Engineer: The target is a SpoVT / AbrB like domain protein from Bacillaceae.

Target sequence: MYEIGTFPDKLTDTGLFCILNRTQSITIPIIIRDTLSLTAGDEVIVGLTSNSKELLIQKLIGQTLENIMIISNKGSIRIPEELMKTLYLKKGEVFHIYISIDESVILLKSKNYRA

Starting minibinder: DALRRLGRRFQEADDYRERVRILAEEIAQIERESGDPELIDLLFDALAQLYVAFEDEDREEARRALRERLSPERLARLERYAERTQREEEEEEQ

Co-folded model of the target and the binder:
Amino acid sequence: MYEIGTFPDKLTDTGLFCILNRTQSITIPIIIRDTLSLTAGDEVIVGLTSNSKELLIQKLIGQTLENIMIISNKGSIRIPEELMKTLYLKKGEVFHIYISIDESVILLKSKNYRA
Amino acid sequence: DALRRLGRRFQEADDYRERVRILAEEIAQIERESGDPELIDLLFDALAQLYVAFEDEDREEARRALRERLSPERLARLERYAERTQREEEEEEQ
């Protein structure tokens, strides 16, 4: 399952962004990782929003059989190949970062979804 | 405040060539206004990541545009960060 069942109601625009690199990963800026208490080795679920147009990353609380990714020592999270294909992502894609502290959620919006 | 201004400008940008230019302008403006080193470092790291994403031909064009907005010290720093970032990406591919 690539969709998270509840879309966050209140997202804060961090004004920060990350870039899809050559290894199909994005690096979350450390200030955001500190704010959300994300550290290397933590497990996250990477999926799509309900409209299937944006990436949603949520800290794993509990147990699931969904696509789990591990935060690297540098704060990088690999994007599942299926989502790369579904969203037609290529290296160099820029994502604006929105967060919900209460729900421990990161929303990545590409420039194509700003308008 | 500066991050909010940046966010608004990014919403209007069409590609990351434009976003590179916007970041360079914001860094220069912050240097003139407050000189906040933590904010400048944050934006500069973001600028370096975008800069590394350019293909070689596009990077040369971006470099010329950045020379108009960045001090020589900042531009040299950008080049060093770009080399480090590319090396790290090559290691991740291994």

Analyst: All structures and binding outcomes here are computed predictions, and none has been measured.

Engineer: Would the Glu12Gln + Leu50Met + Glu89Trp binder be a stronger or a weaker candidate?

Analyst: The starting design has no reliable pose, so its residues have no assignable contacts. The candidate is predicted to be about equivalent, and it finds no clear placement either. The starting design remains the incumbent.

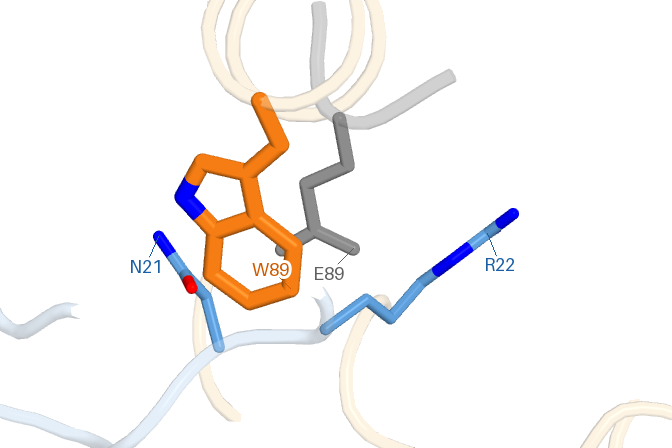
Glu89Trp with target Asn21 and Arg22, showing the old side chain in gray, the new one in orange and target residues in blue. The close-ups each come from a single predicted structure, whose polar contacts are dashed; some don't hold up in repeat predictions, and the text doesn't count them.

Engineer: With Glu12Asp + Leu23Ala, in helices 1 and 2 of that unplaced binder, is binding tightened or loosened?

Analyst: Seemingly neither, in the prediction. Both side chains get shorter, the pose stays uncertain, and neither edit is kept.

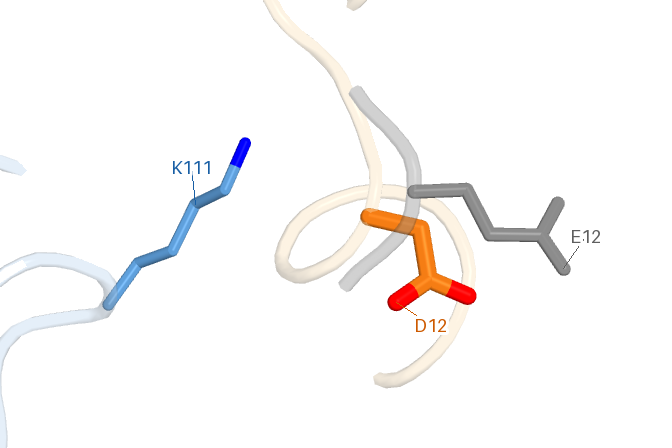
Glu12Asp with target Lys111, the old binder laid onto the new pose.

Engineer: True or false: Asp14Trp + Glu92Tyr, at loop and helix 5 positions with no defined partners, would cost some binding.

Analyst: True, predicted binding is lost, so the incumbent stays. With no dependable pose before or after, contacts cannot explain why trading these acids for aromatic rings hurts.

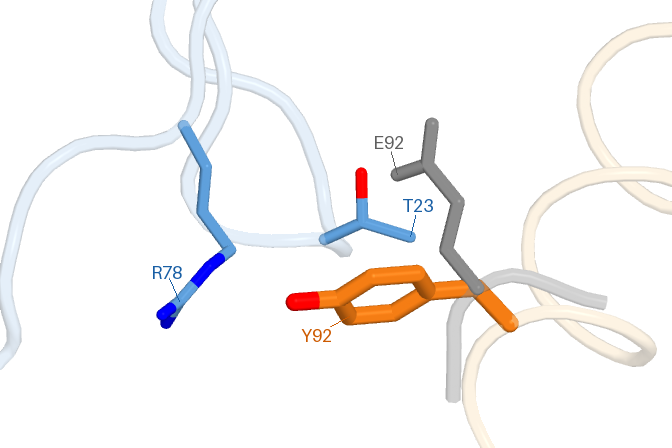
Glu92Tyr with target Thr23 and Arg78, the old binder superimposed on the new pose.

Engineer: Consider Arg5Glu + Ala46Gln, in helices 1 and 3, again without defined partners. Does it raise, lower, or preserve binding?

Analyst: It raises predicted binding and becomes the incumbent. A clear pose emerges, with binder Gln46 resting against target Leu16 and Phe17 and hydrogen bonding to the Phe17 backbone. Binder Glu5 makes no lasting contact. The glutamine probably anchors helix 3 through a bond that alanine's side chain cannot form, though the two edits are not separated.

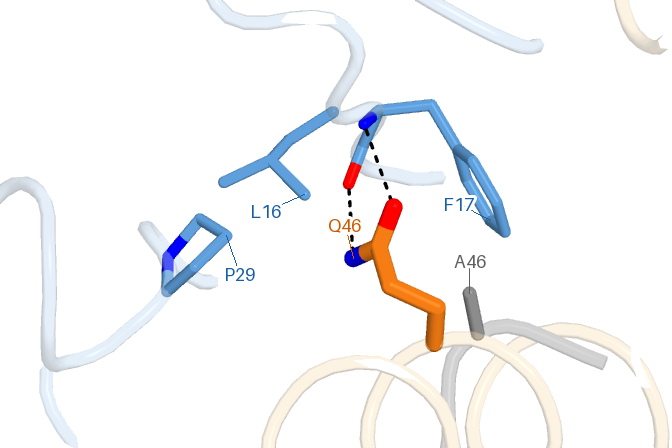
Ala46Gln with target Leu16, Phe17 and Pro29.

Engineer: Binder Ala65 in helix 4 has no stable contact, and Gln86 in helix 5 grazes target Arg22. What verdict would you give Ala65Val + Gln86Arg?

Analyst: Favourable; modelled binding goes up, and both edits carry forward. Neither new side chain holds the target steadily, but binder Glu88 now leans on target Lys74. The benefit may be indirect, perhaps through how helix 5 sits.

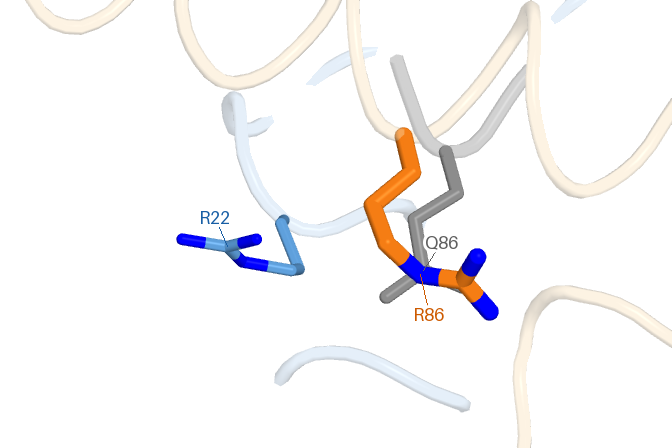
Gln86Arg with target Arg22.

Engineer: Binder Gly7 in helix 1 skims target Gly15, while Gln46 holds target Leu16 and Phe17. State whether Gly7Leu + Gln46Ala is favourable or unfavourable.

Analyst: Strongly unfavourable, by prediction, and the pose becomes uncertain. Alanine gives up the hydrogen bond to the target backbone, which fits an anchoring role for glutamine. Leucine might also crowd the space that glycine leaves open.

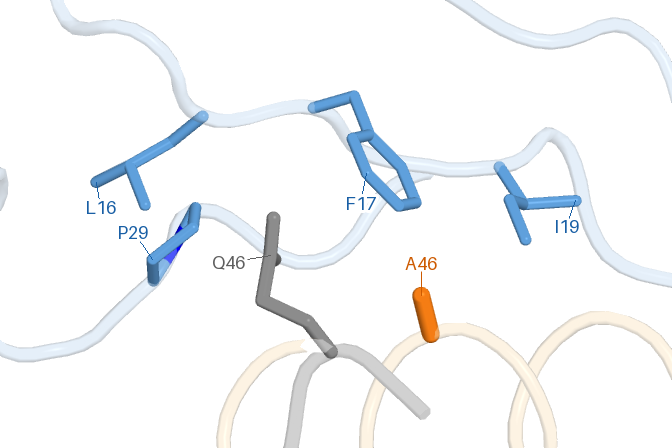
Gln46Ala with target Leu16, Phe17, Ile19 and Pro29.

Engineer: Binder Gln49 in helix 3 brushes target Phe17, Cys18, Ile19 and Thr27. In helix 5, Glu88 forms a salt bridge with target Lys74, and Glu89 lies against target Asn21 and Thr23. Would Gln49Arg + Glu88Lys + Glu89Arg be a stronger or a weaker candidate?

Analyst: Far weaker, the prediction suggests, with no settled placement left. Every edit adds positive charge, so repulsion near target Lys74 and Arg22 is plausible, but no single edit can be blamed.

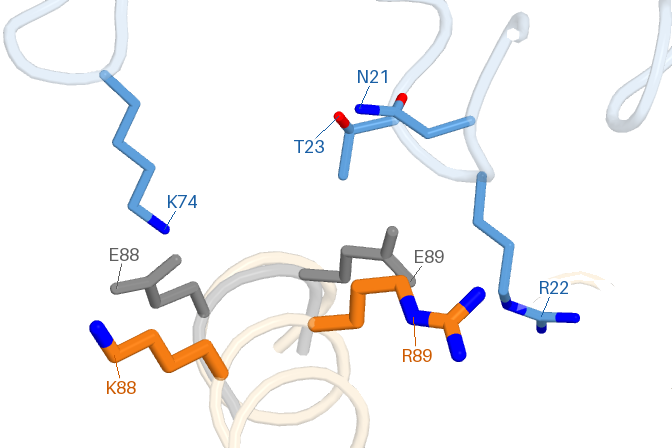
Glu89Arg and Glu88Lys with target Asn21, Arg22, Thr23 and Lys74.

Engineer: Binder Gly7 still borders target Gly15, Gln46 meets target Leu16 and Phe17, and Glu57 in helix 4 has no regular partner. With Gly7Leu + Gln46Ala + Glu57Arg, is binding tightened or loosened?

Analyst: Greatly loosened, by the look of the prediction. The pose is again unresolved, so the added arginine does not rescue the other two edits.

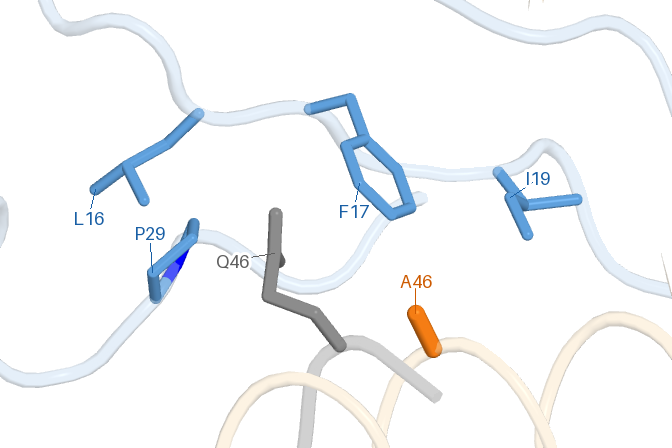
Gln46Ala shown beside target Leu16, Phe17, Ile19 and Pro29.

Engineer: Binder Leu50 in helix 3 sits against target Phe17 and Ile19. Glu90 in helix 5 has no steady partner. True or false: Leu50His + Glu90Gln would cost some binding.

Analyst: True, much of the predicted binding is lost. Binder His50 keeps target Ile19 but loses Phe17, binder Leu3 leaves target Leu16, and the new Gln90 stays unengaged. A polar ring probably suits this hydrophobic strand less well than leucine does.

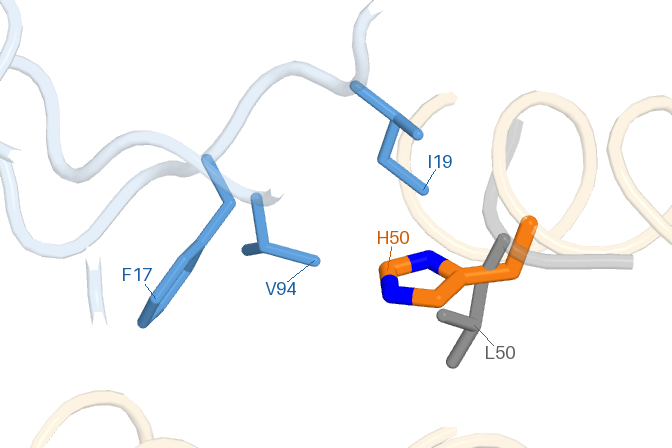
Leu50His with target Phe17, Ile19 and Val94.

Engineer: Binder Asp14 in a loop, Tyr16 in helix 2 and Glu90 all lack lasting target contacts. Consider Asp14Pro + Tyr16Val + Glu90Asp. Does it raise, lower, or preserve binding?

Analyst: It raises predicted binding greatly, making this the incumbent. Binder Asp90 forms a salt bridge with target Arg22. Elsewhere, binder Arg19 gains target Tyr113, and binder Leu50 and Phe54 reach target Ala115, while binder Glu88 eases off target Lys74. The shorter acid may place its charge better. Binder Pro14 and Val16 make no steady contact, but proline could stiffen the loop and help position helix 2. The credit belongs to the edits as a group.

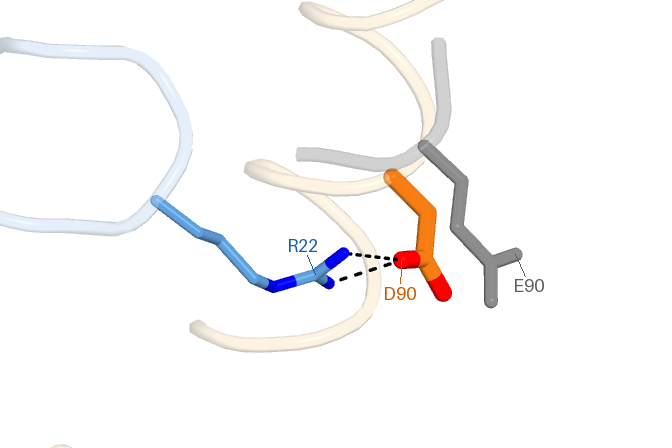
Glu90Asp with target Arg22.

Engineer: Binder Phe10 in helix 1 presses against target Phe17 and His96, Leu42 in helix 3 against target Leu16 and Ile31, and Glu88 just reaches target Lys74. What verdict would you give Phe10Pro + Leu42Ile + Glu88Val?

Analyst: Unfavourable; computed binding goes down. Ile42 and Val88 keep their predecessors' contacts, but Pro10 disengages and the pose shifts. Binder Leu3 and Leu6 gain packing, while binder Arg4, Gln11 and Arg19 lose theirs. Proline removes the aromatic surface and probably distorts helix 1.

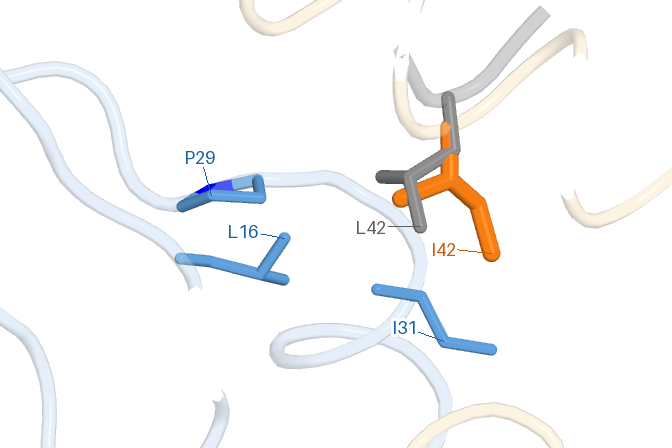
Leu42Ile with target Leu16, Pro29 and Ile31.

Engineer: Binder Arg4 in helix 1 lies on target Asp13. Binder Glu89 nestles against target Asn21 and Arg22, with a hydrogen bond to the former and a salt bridge to the latter. State whether Arg4Thr + Glu89Asp is favourable or unfavourable.

Analyst: Very unfavourable, as modelled. Thr4 still meets target Asp13, but Asp89 only brushes its neighbours, and contacts with target His96, Tyr113 and Ala115 also suffer. Aspartate keeps the charge but seems too short at this position.

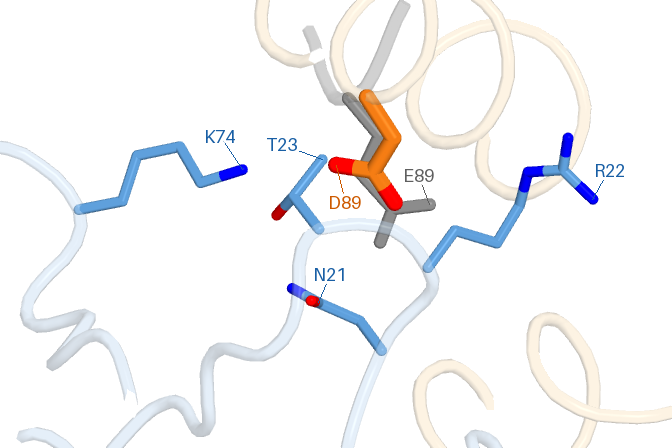
Glu89Asp with target Asn21, Arg22, Thr23 and Lys74.

Engineer: Binder Gln46 covers target Leu16 and Phe17, and Glu88 lightly touches target Lys74. Would Gln46Glu + Glu88Arg be a stronger or a weaker candidate?

Analyst: Much weaker, it seems from the prediction. Glu46 retains target Phe17, including the backbone hydrogen bond, but loses Leu16. Arg88 puts its positive charge against target Lys74. Binder Gln11 gains a backbone hydrogen bond with target Lys111, while binder Leu50 loses target Ala115. An acid on a hydrophobic patch, repulsion between like charges, or both could be responsible.

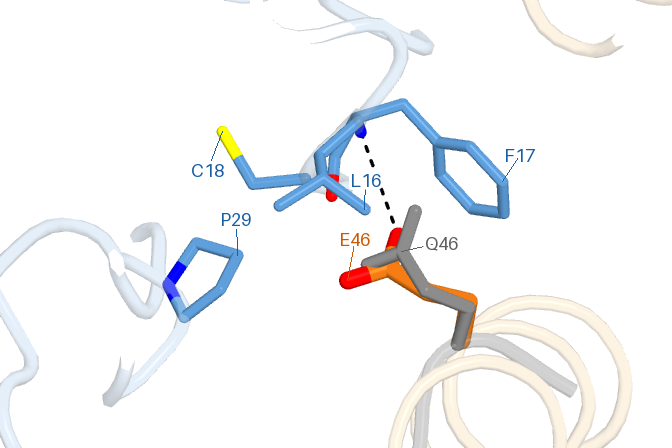
Gln46Glu with target Leu16, Phe17, Cys18 and Pro29.

Engineer: Binder Ala53 in helix 3 fits against target Ile19, and Asp58 in helix 4 grazes target Ala115. With Ala53Gly + Asp58Ser, is binding tightened or loosened?

Analyst: Loosened, going by the prediction. Both contacts fade, and binder Glu89 loses its packing against target Asn21. Glycine removes a methyl group that probably helps cover the isoleucine, and it also tends to destabilize helices.

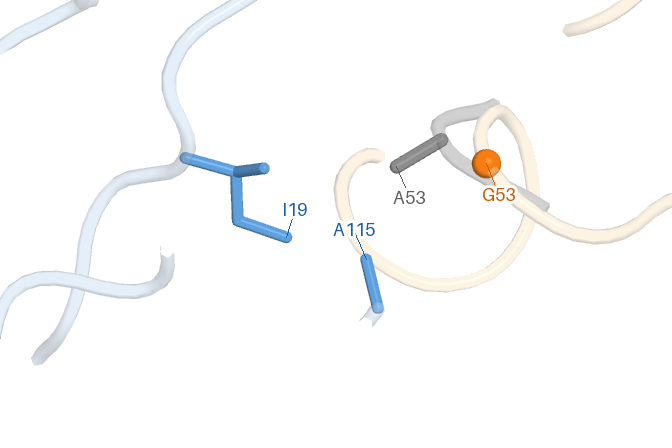
Ala53Gly with target Ile19 and Ala115.

Engineer: In helix 1, binder Leu3 contacts target Leu16, and Gln11 hydrogen bonds to target His96. Binder Leu50 spans target Phe17, Ile19 and Ala115. True or false: Leu3Phe + Gln11His + Leu50Pro would cost some binding.

Analyst: True, the expected loss is large, and no trustworthy pose remains. Proline likely disrupts helix 3 where it meets the target strand, though the other edits may contribute.

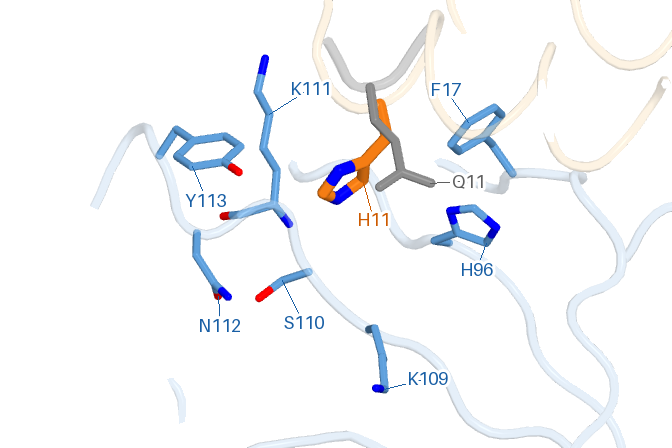
Gln11His with target Phe17, His96 and Lys109 through Tyr113.

Engineer: Binder Arg4 rests on target Asp13, and Leu42 on target Leu16 and Ile31. Consider Arg4Tyr + Leu42Phe. Does it raise, lower, or preserve binding?

Analyst: It lowers modelled binding sharply. Tyr4 adds target Gly15, Phe42 trades target Ile31 for Pro29, and the pose moves. New contacts form with target Val94 and Lys111, but binder Gln46, Leu50 and Arg19 lose target Leu16, Phe17 and Tyr113, respectively. The bulkier rings may lever helix 3 out of position.

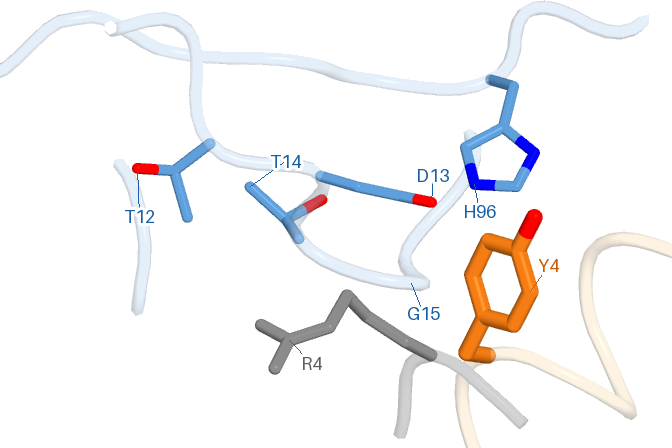
Arg4Tyr with target Thr12 through Gly15 and His96.

Engineer: Binder Leu3 sits on target Leu16, and Phe10 on target Phe17 and His96. What verdict would you give Leu3Ile + Phe10Ala?

Analyst: Unfavourable; predicted binding goes far down. Ile3 keeps its contact, but Ala10 falls out of reach. Binder Gln11 loses its hydrogen bond to target His96, and packing on target Tyr113 and Ala115 suffers. The missing ring is the likelier cause.

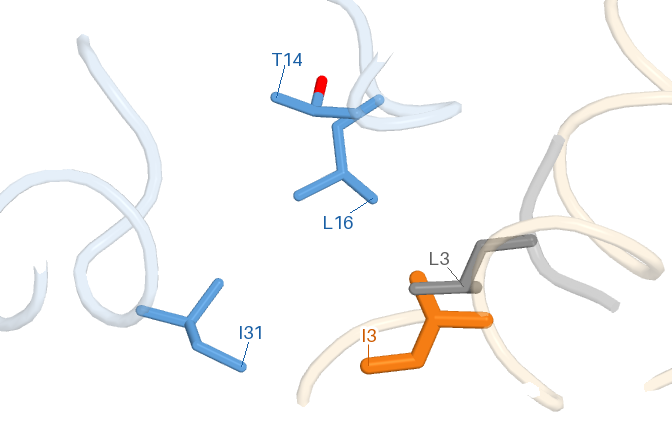
Leu3Ile with target Thr14, Leu16 and Ile31.

Engineer: Binder Gly7 skims target Gly15, Arg19 in helix 2 lies against target Tyr113, and Gln49 brushes target Cys18, Ile19 and Thr27. State whether Gly7Ala + Arg19Lys + Gln49His is favourable or unfavourable.

Analyst: Markedly unfavourable, as computed. Ala7 meets target Gly15 more fully and His49 stays marginal, but Lys19 disengages, and binder Leu50 and Phe54 both leave target Ala115. Arginine's flat guanidinium group may suit the tyrosine in a way lysine cannot match, though that edit is not isolated.

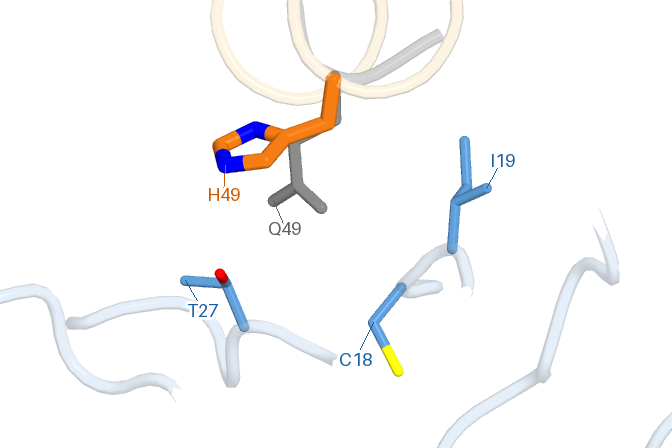
Gln49His with target Cys18, Ile19 and Thr27.

Engineer: Binder Phe10 engages target Phe17 and His96, Gln49 has those same glancing contacts, and Glu92 hydrogen bonds to target Thr23. Would Phe10His + Gln49Glu + Glu92Ser be a stronger or a weaker candidate?

Analyst: Far weaker, according to the prediction. His10 and Glu49 only graze the target, and Ser92 loses target Thr23. Contacts with target His96, Tyr113 and Ala115 erode. Backbone hydrogen bonds form with target Lys111, but binder Arg19 brings a like charge close to it. A smaller, more polar ring and serine's short reach could both contribute.

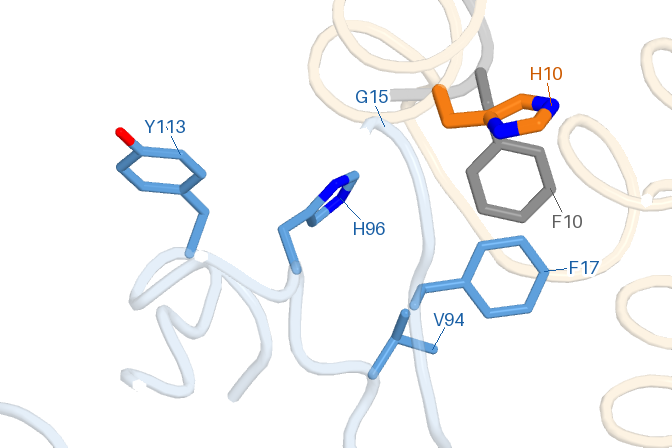
Phe10His with target Gly15, Phe17, Val94, His96 and Tyr113.

Engineer: Which design is best overall?

Analyst: The incumbent, carrying Arg5Glu + Asp14Pro + Tyr16Val + Ala46Gln + Ala65Val + Gln86Arg + Glu90Asp. It has a confidently modelled interface and is predicted to bind far better than the start.

Final sequence: DALRELGRRFQEAPDVRERVRILAEEIAQIERESGDPELIDLLFDQLAQLYVAFEDEDREEARRVLRERLSPERLARLERYAERTRREEDEEEQ

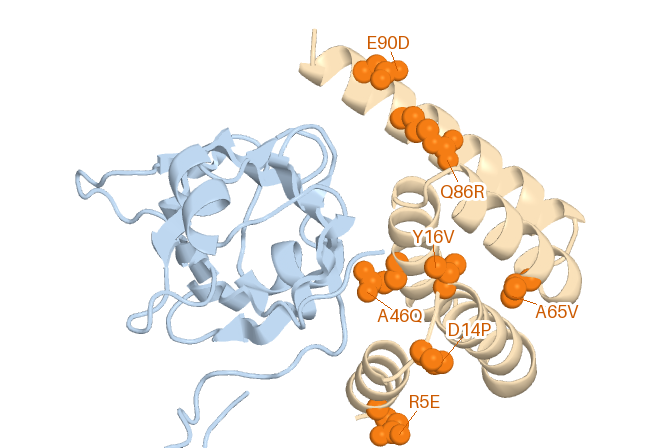
The whole final complex, with the target pale blue, the binder pale orange and side chains that differ from the start as orange spheres.

Engineer: What does this target want from a binder?

Analyst: The predictions favor hydrophobic cover over target Leu16, Phe17, Ile19 and Ile31, supplied by binder Leu3, Phe10, Leu23, Leu42, Leu50 and the small Ala53. Among them sits the neutral amide of Gln46, bonded to the target backbone. Around that core, they favor binder Gln11 at target His96, Arg19 against target Tyr113, Phe54 on target Ala115 and Glu55 paired with target Lys91.

On helix 5 they favor acids of the right length: binder Glu89, Asp90 and Glu93 around target Arg22, and binder Glu92 at target Thr23.

Since the edits come in groups, the warnings are inferences. The predictions disfavor proline within the contacting helices, positive charge at binder positions 88 and 89, an acid or alanine at 46, a bulky ring at 42, and smaller or more polar side chains at 10, 50 and 53.